Scientist: Which surface of the target does this antibody Fv cover?

Colleague: A mostly helical patch on a LuxR family transcriptional regulator from an unclassified Streptomyces, with proline and leucine side chains flanked by charged ones. All structures and binding outcomes here come from computation, not measurement.

Scientist: The target sequence is: MCEAATEGRLRAPGDPDGIPLLTGRERQTLFLVGTGAGNRLIARRLGISERTVRAHLSNAVRKIGVRSRAEAAVFAFAYLDLVDIPAAAEPR

The starting antibody is: VH: QVQLVQSGAEVKKPGASVKVSCKAFGYTFTSQDIHWVRQAPGQGLEWVGWIFPKTGITKYAQKFQGRVTMTRDTSISTAYMELSRLRSDDTAVYYCARLDQVDDGVTFGVWGQGTMVTVSS VL: DIQMTQSPSSVSASVGDRVTIACRASQDIDTDLNWYQQRPGKAPQLLIYAASKLQSGVPSRFSGSGSGTDFTLTINSLQPEDFATYYCQQVEKAPITFGGGTKLEIK

Numbering runs sequentially along each chain, and residues labelled heavy or light belong to the antibody. What does heavy D103N in CDR-H3 do?

Colleague: It is predicted to leave binding about the same, so the start remains our working design. Asparagine keeps the backbone hydrogen bonds to target T23 and R25 but gives up the R25 salt bridge, while heavy Q101 loses its hydrogen bond to target R27. Neither lost interaction seems essential.

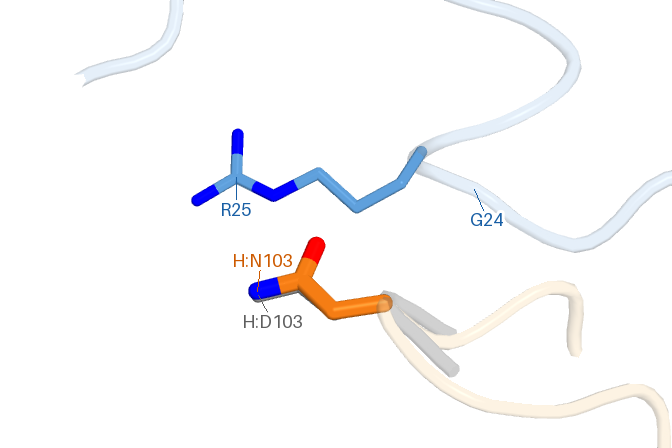
Heavy D103N beside target G24 and R25, with the old side chain gray, the new one orange and target residues blue. Only one of the repeated predictions is pictured each time, with dashes for its possible hydrogen bonds; the text counts only contacts that most of the models share.

Scientist: And heavy T55Y, in CDR-H2?

Colleague: That is expected to help, and it joins the working design. Threonine only grazes target D81, whereas tyrosine rests against both D81 and L82. The larger ring probably covers surface that threonine cannot reach.

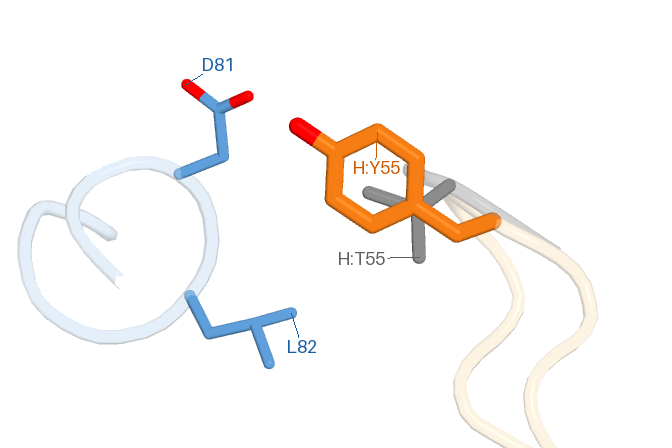
Heavy T55Y with target D81 and L82.

Scientist: What about light D32R in CDR-L1 together with light E92T in CDR-L3?

Colleague: The pair is predicted to diminish binding sharply and is dropped. Light D32 loses its salt bridge to target K63, and light E92 its bridge to target R62. The new arginine puts positive charge beside those same basic residues, while the threonine just brushes target L21. Repulsion is a likely cause, though this step isolates neither swap.

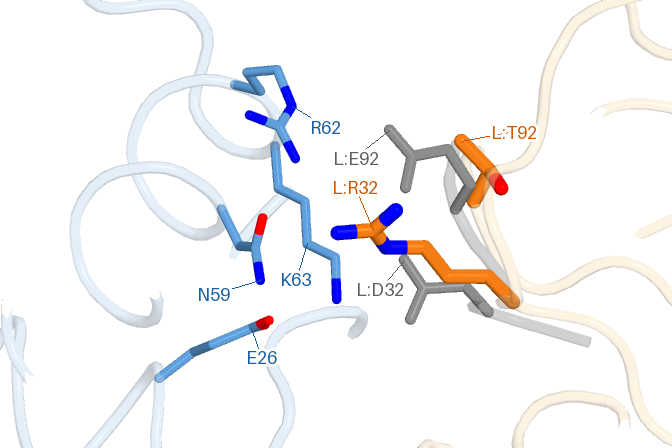
Light D32R and E92T with target E26, N59, R62 and K63.

Scientist: In the same loops, how do light D30N and E92G fare?

Colleague: Together they are predicted to boost binding, and both carry forward. Light N30, like the aspartate, only skims target N59 and R62. Light G92 trades the salt bridge to R62 for a backbone hydrogen bond. Elsewhere, light A94 settles against target D17, and light D32 comes near the similarly charged target E26. Glycine may let the loop sit more comfortably, but the credit belongs to the pair.

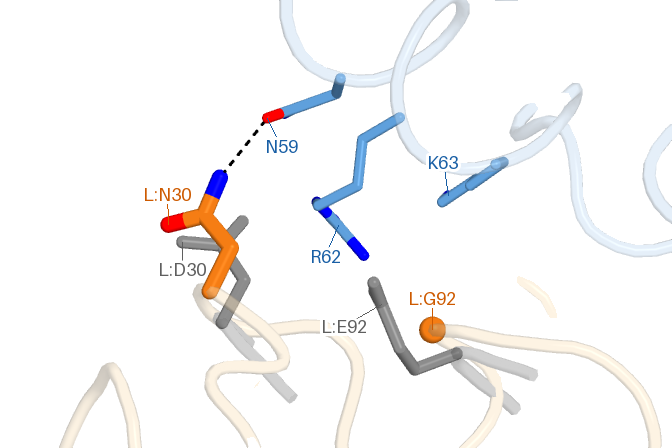
Light D30N and E92G with target N59, R62 and K63.

Scientist: What happens with heavy K59R in CDR-H2?

Colleague: Little change is expected, so lysine stays. Either side chain lies against target D17 and forms a salt bridge with it, suggesting that both supply a suitable positive charge.

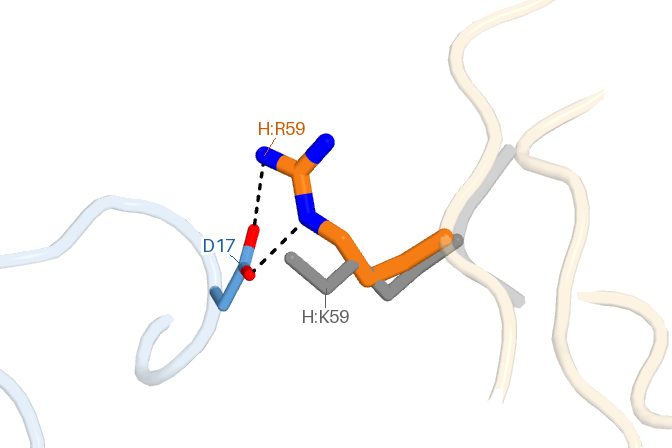
Heavy K59R with target D17.

Scientist: And light V91Y in CDR-L3?

Colleague: Predicted binding holds level, and the swap is left out. Valine has only glancing contact with target L21 and K63. Tyrosine extends that to T23 without pressing firmly on any of them.

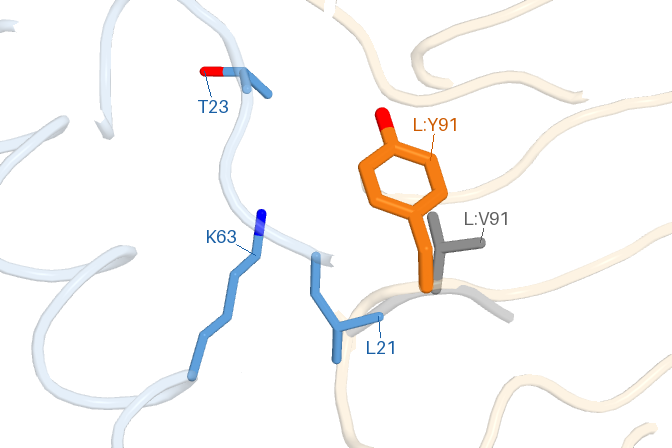
Light V91Y with target L21, T23 and K63.

Scientist: How about heavy D33S, in CDR-H1?

Colleague: It is expected neither to help nor to hurt, so aspartate remains. The shorter serine loses the contact with target P20, which suggests that aspartate gains little from touching that nonpolar ring.

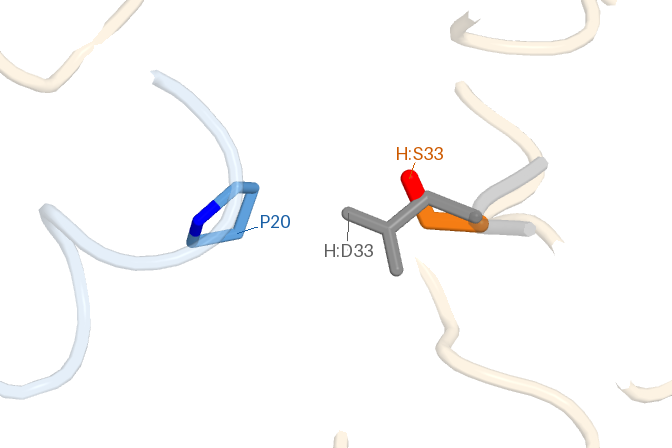
Heavy D33S with target P20.

Scientist: What does light V91T do?

Colleague: The prediction is essentially unchanged, and valine is kept. Threonine is similar in size but more polar, and it stays just as marginally in touch with target L21 and K63. This position seems tolerant.

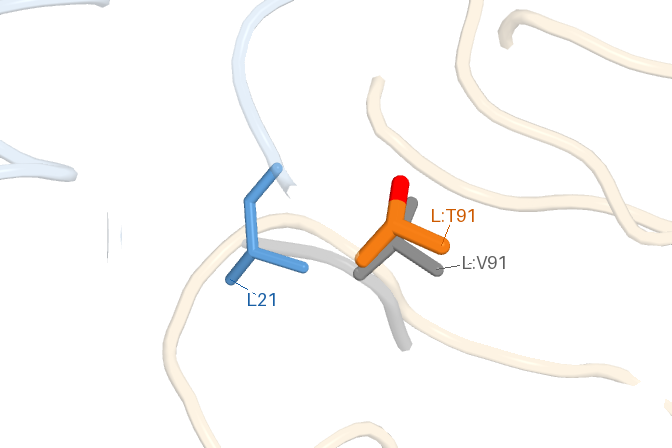
Light V91T with target L21.

Scientist: What comes of heavy Q101D in CDR-H3?

Colleague: It is expected to hurt badly, so glutamine stays. Glutamine hydrogen-bonds to the backbone of target I19, P20 and L22, lies against P20, and also hydrogen-bonds to R27. Aspartate replaces all that with a salt bridge to R27. It is shorter and lacks the amide's hydrogen-bond donor, which probably explains why it cannot engage that backbone.

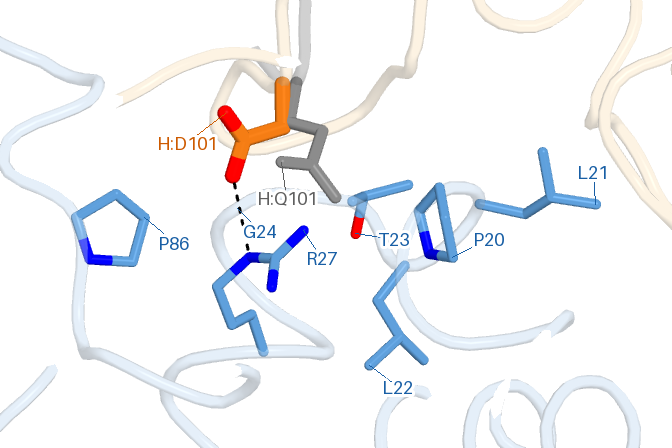
Heavy Q101D with target P20, L21, L22, T23, G24, R27 and P86.

Scientist: Further along that loop, what about heavy V106I?

Colleague: This swap is predicted to diminish binding and is set aside. Valine sits against target L21 and T23, and isoleucine adds L22. However, heavy Q101 loses its hydrogen bond to the target I19 backbone, and both it and heavy D33 lose their packing against target P20. The extra bulk may nudge its neighbours out of place.

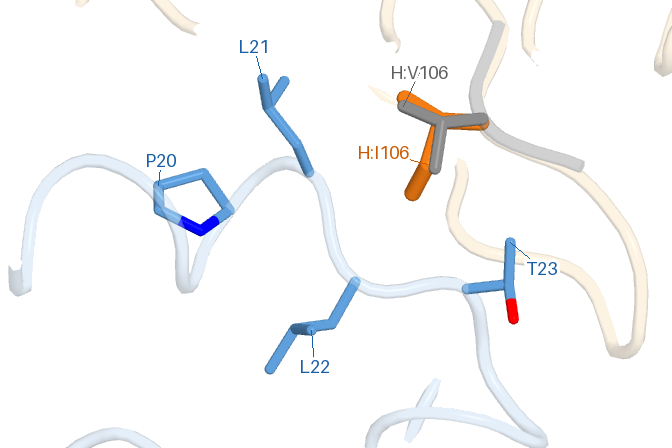
Heavy V106I with target P20, L21, L22 and T23.

Scientist: And light I29D, in CDR-L1?

Colleague: That is expected to hurt, so it is not kept. Isoleucine scarcely reaches target R62, and aspartate makes no lasting contact. So small a difference hardly explains the outcome; perhaps the hydrophobic side chain supports the loop's shape.

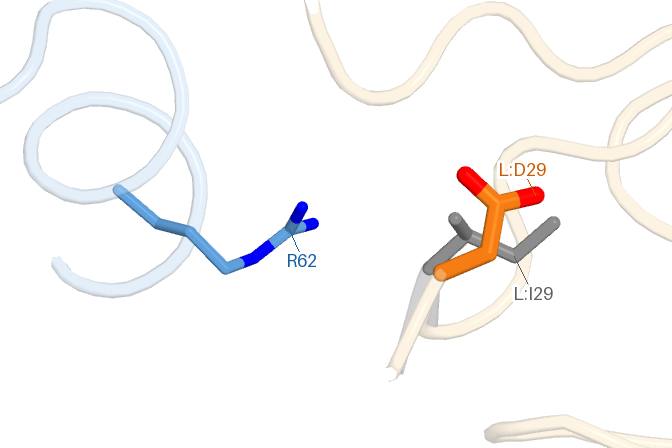
Light I29D with target R62.

Scientist: Suppose a step combines heavy D100T in CDR-H3 with light A94V in CDR-L3?

Colleague: Binding is predicted to stay much the same, and neither is adopted. Heavy position 100 goes from no stable contact to brushing target E90. Light V94 keeps alanine's contact with target D17 and adds L21, but heavy Q101 stops resting on target P20. The gains and the loss may cancel.

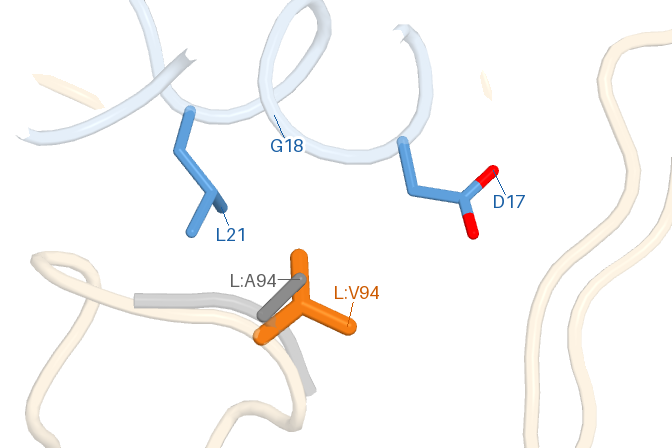
Light A94V with target D17, G18 and L21.

Scientist: What about heavy Q101D with heavy D104R, both in CDR-H3?

Colleague: They are predicted to diminish binding greatly, and both are discarded. The glutamine's hydrogen bonds vanish, as does the faint contact of heavy D104 with target T23 and R25, and neither new residue holds on to the target. The antibody shifts: heavy D33 leaves target P20 for a salt bridge with R27, and heavy F52 comes off target L82 and I85. Since heavy Q101D is so damaging alone, the arginine's share is unclear.

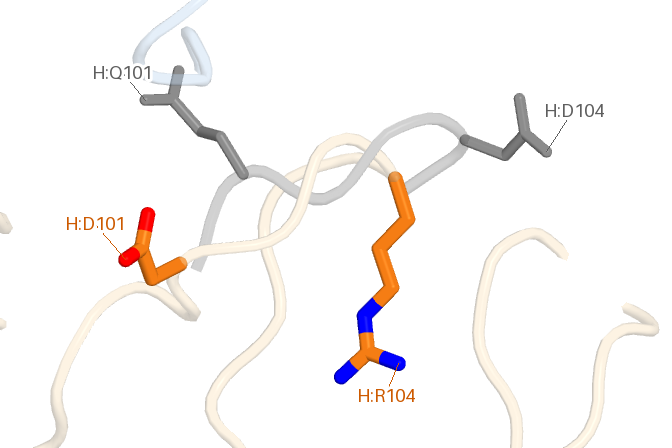
Heavy Q101D and D104R, with the old binder laid onto the new pose and no target residue close enough to draw.

Scientist: How does heavy Y55I compare with the working design?

Colleague: It is expected to hurt, so tyrosine stays. The ring's packing against target D81 and L82 dwindles to a faint touch on L82, and heavy D33 loses contact with target P20. With threonine also falling short, reach or a flat ring seems to matter more than hydrophobicity alone.

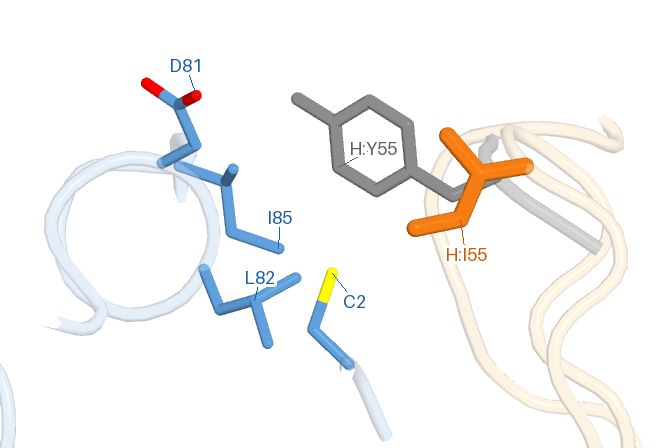
Heavy Y55I with target C2, D81, L82 and I85.

Scientist: And light D28S in CDR-L1?

Colleague: No real effect is predicted, and aspartate is retained. It only skirts target R62, while serine makes no persistent contact, so there seems little to lose.

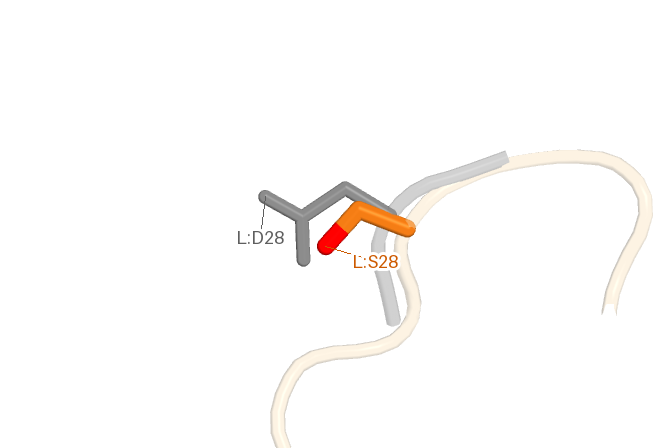
Light D28S, with no target residue close enough to draw.

Scientist: What does heavy D103N do in the present working design?

Colleague: Again it is expected to be neutral and is left out. The backbone hydrogen bonds to target T23 and R25 persist. Asparagine removes a negative charge near target E90 and leans on R25, while heavy D33 slips off target P20. The backbone appears to matter more here than the charge.

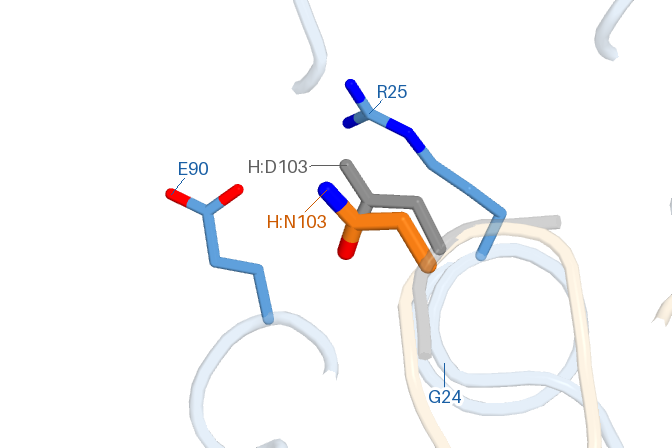
Heavy D103N with target G24, R25 and E90.

Scientist: How about light I29R?

Colleague: Arginine is predicted to diminish binding, so isoleucine remains. The marginal contact with target R62 disappears. Elsewhere, light A94 loses target D17, heavy W50 picks it up, and heavy V106 reaches target L22. That reshuffling gives no clear explanation, but a penalty with either charge fits a structural role for isoleucine.

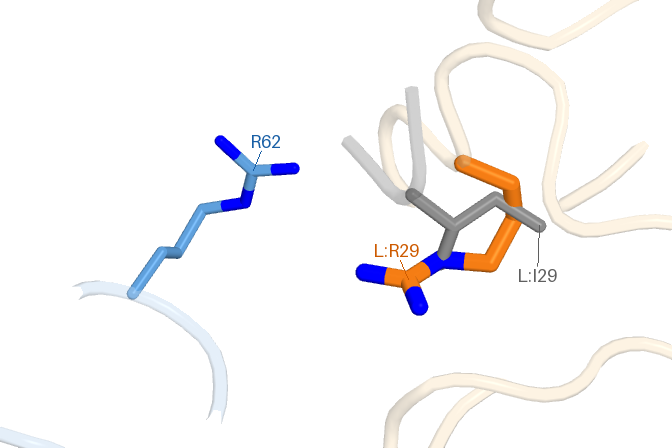
Light I29R with target R62.

Scientist: And heavy D33Y?

Colleague: It is predicted to boost binding and enters the working design. Tyrosine lies against target P20, as aspartate does. Heavy W50 gains contact with target D17, while light I96 loses target L21. An aromatic face plausibly suits proline better than a carboxylate does, and serine would offer no such surface.

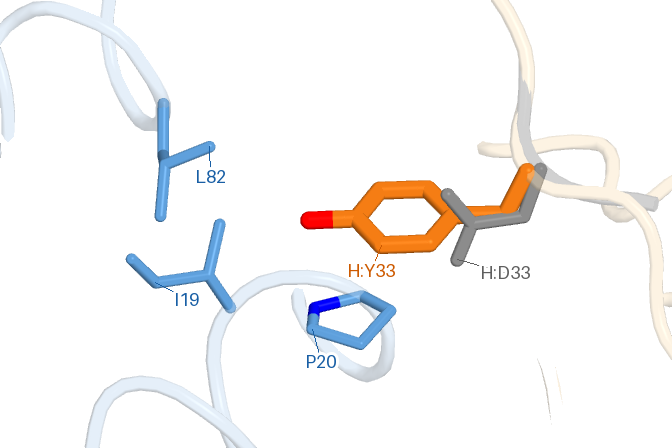
Heavy D33Y with target I19, P20 and L82.

Scientist: Which variant ranks best overall?

Colleague: The one carrying heavy D33Y and T55Y with light D30N and E92G. It is predicted to bind far better than the start, and its interface is modelled with confidence.

Its sequence is: VH: QVQLVQSGAEVKKPGASVKVSCKAFGYTFTSQYIHWVRQAPGQGLEWVGWIFPKYGITKYAQKFQGRVTMTRDTSISTAYMELSRLRSDDTAVYYCARLDQVDDGVTFGVWGQGTMVTVSS VL: DIQMTQSPSSVSASVGDRVTIACRASQDINTDLNWYQQRPGKAPQLLIYAASKLQSGVPSRFSGSGSGTDFTLTINSLQPEDFATYYCQQVGKAPITFGGGTKLEIK

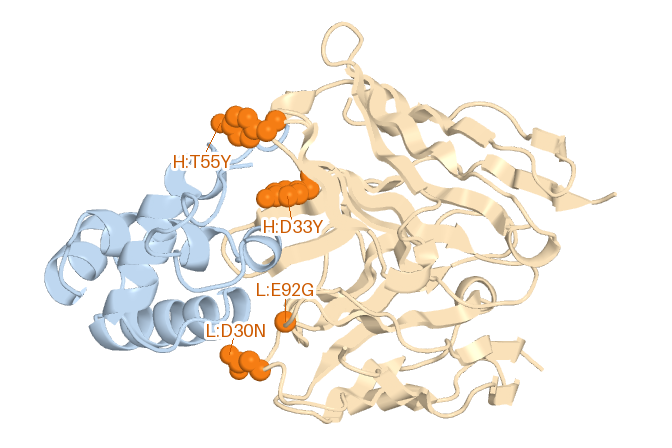
The whole final complex, with the target pale blue, the binder pale orange and side chains that differ from the start as orange spheres.

Scientist: So what does this target want from a binder?

Colleague: The predictions favor a CDR-H3 that follows the target from I19 to R25, with glutamine at heavy 101, backbone hydrogen bonds from heavy 102 and 103, and a compact valine at heavy 106. Around it they favor aromatic rings: heavy Y33 and W50 on target P20, and heavy F52 and Y55 around target L82. Target D17 suits lysine or arginine at heavy 59. Target R62 and K63 suit an acidic light D32, with light N30 and G92 favored as a pair, hydrogen-bonding to target N59 and R62 respectively.

They argue against aspartate at heavy 101, isoleucine at heavy 55 or 106, either charge at light 29, and light D32R combined with E92T. A new salt bridge or extra packing appears not to be worth disturbing the hydrogen bonds between heavy Q101 and the target's backbone.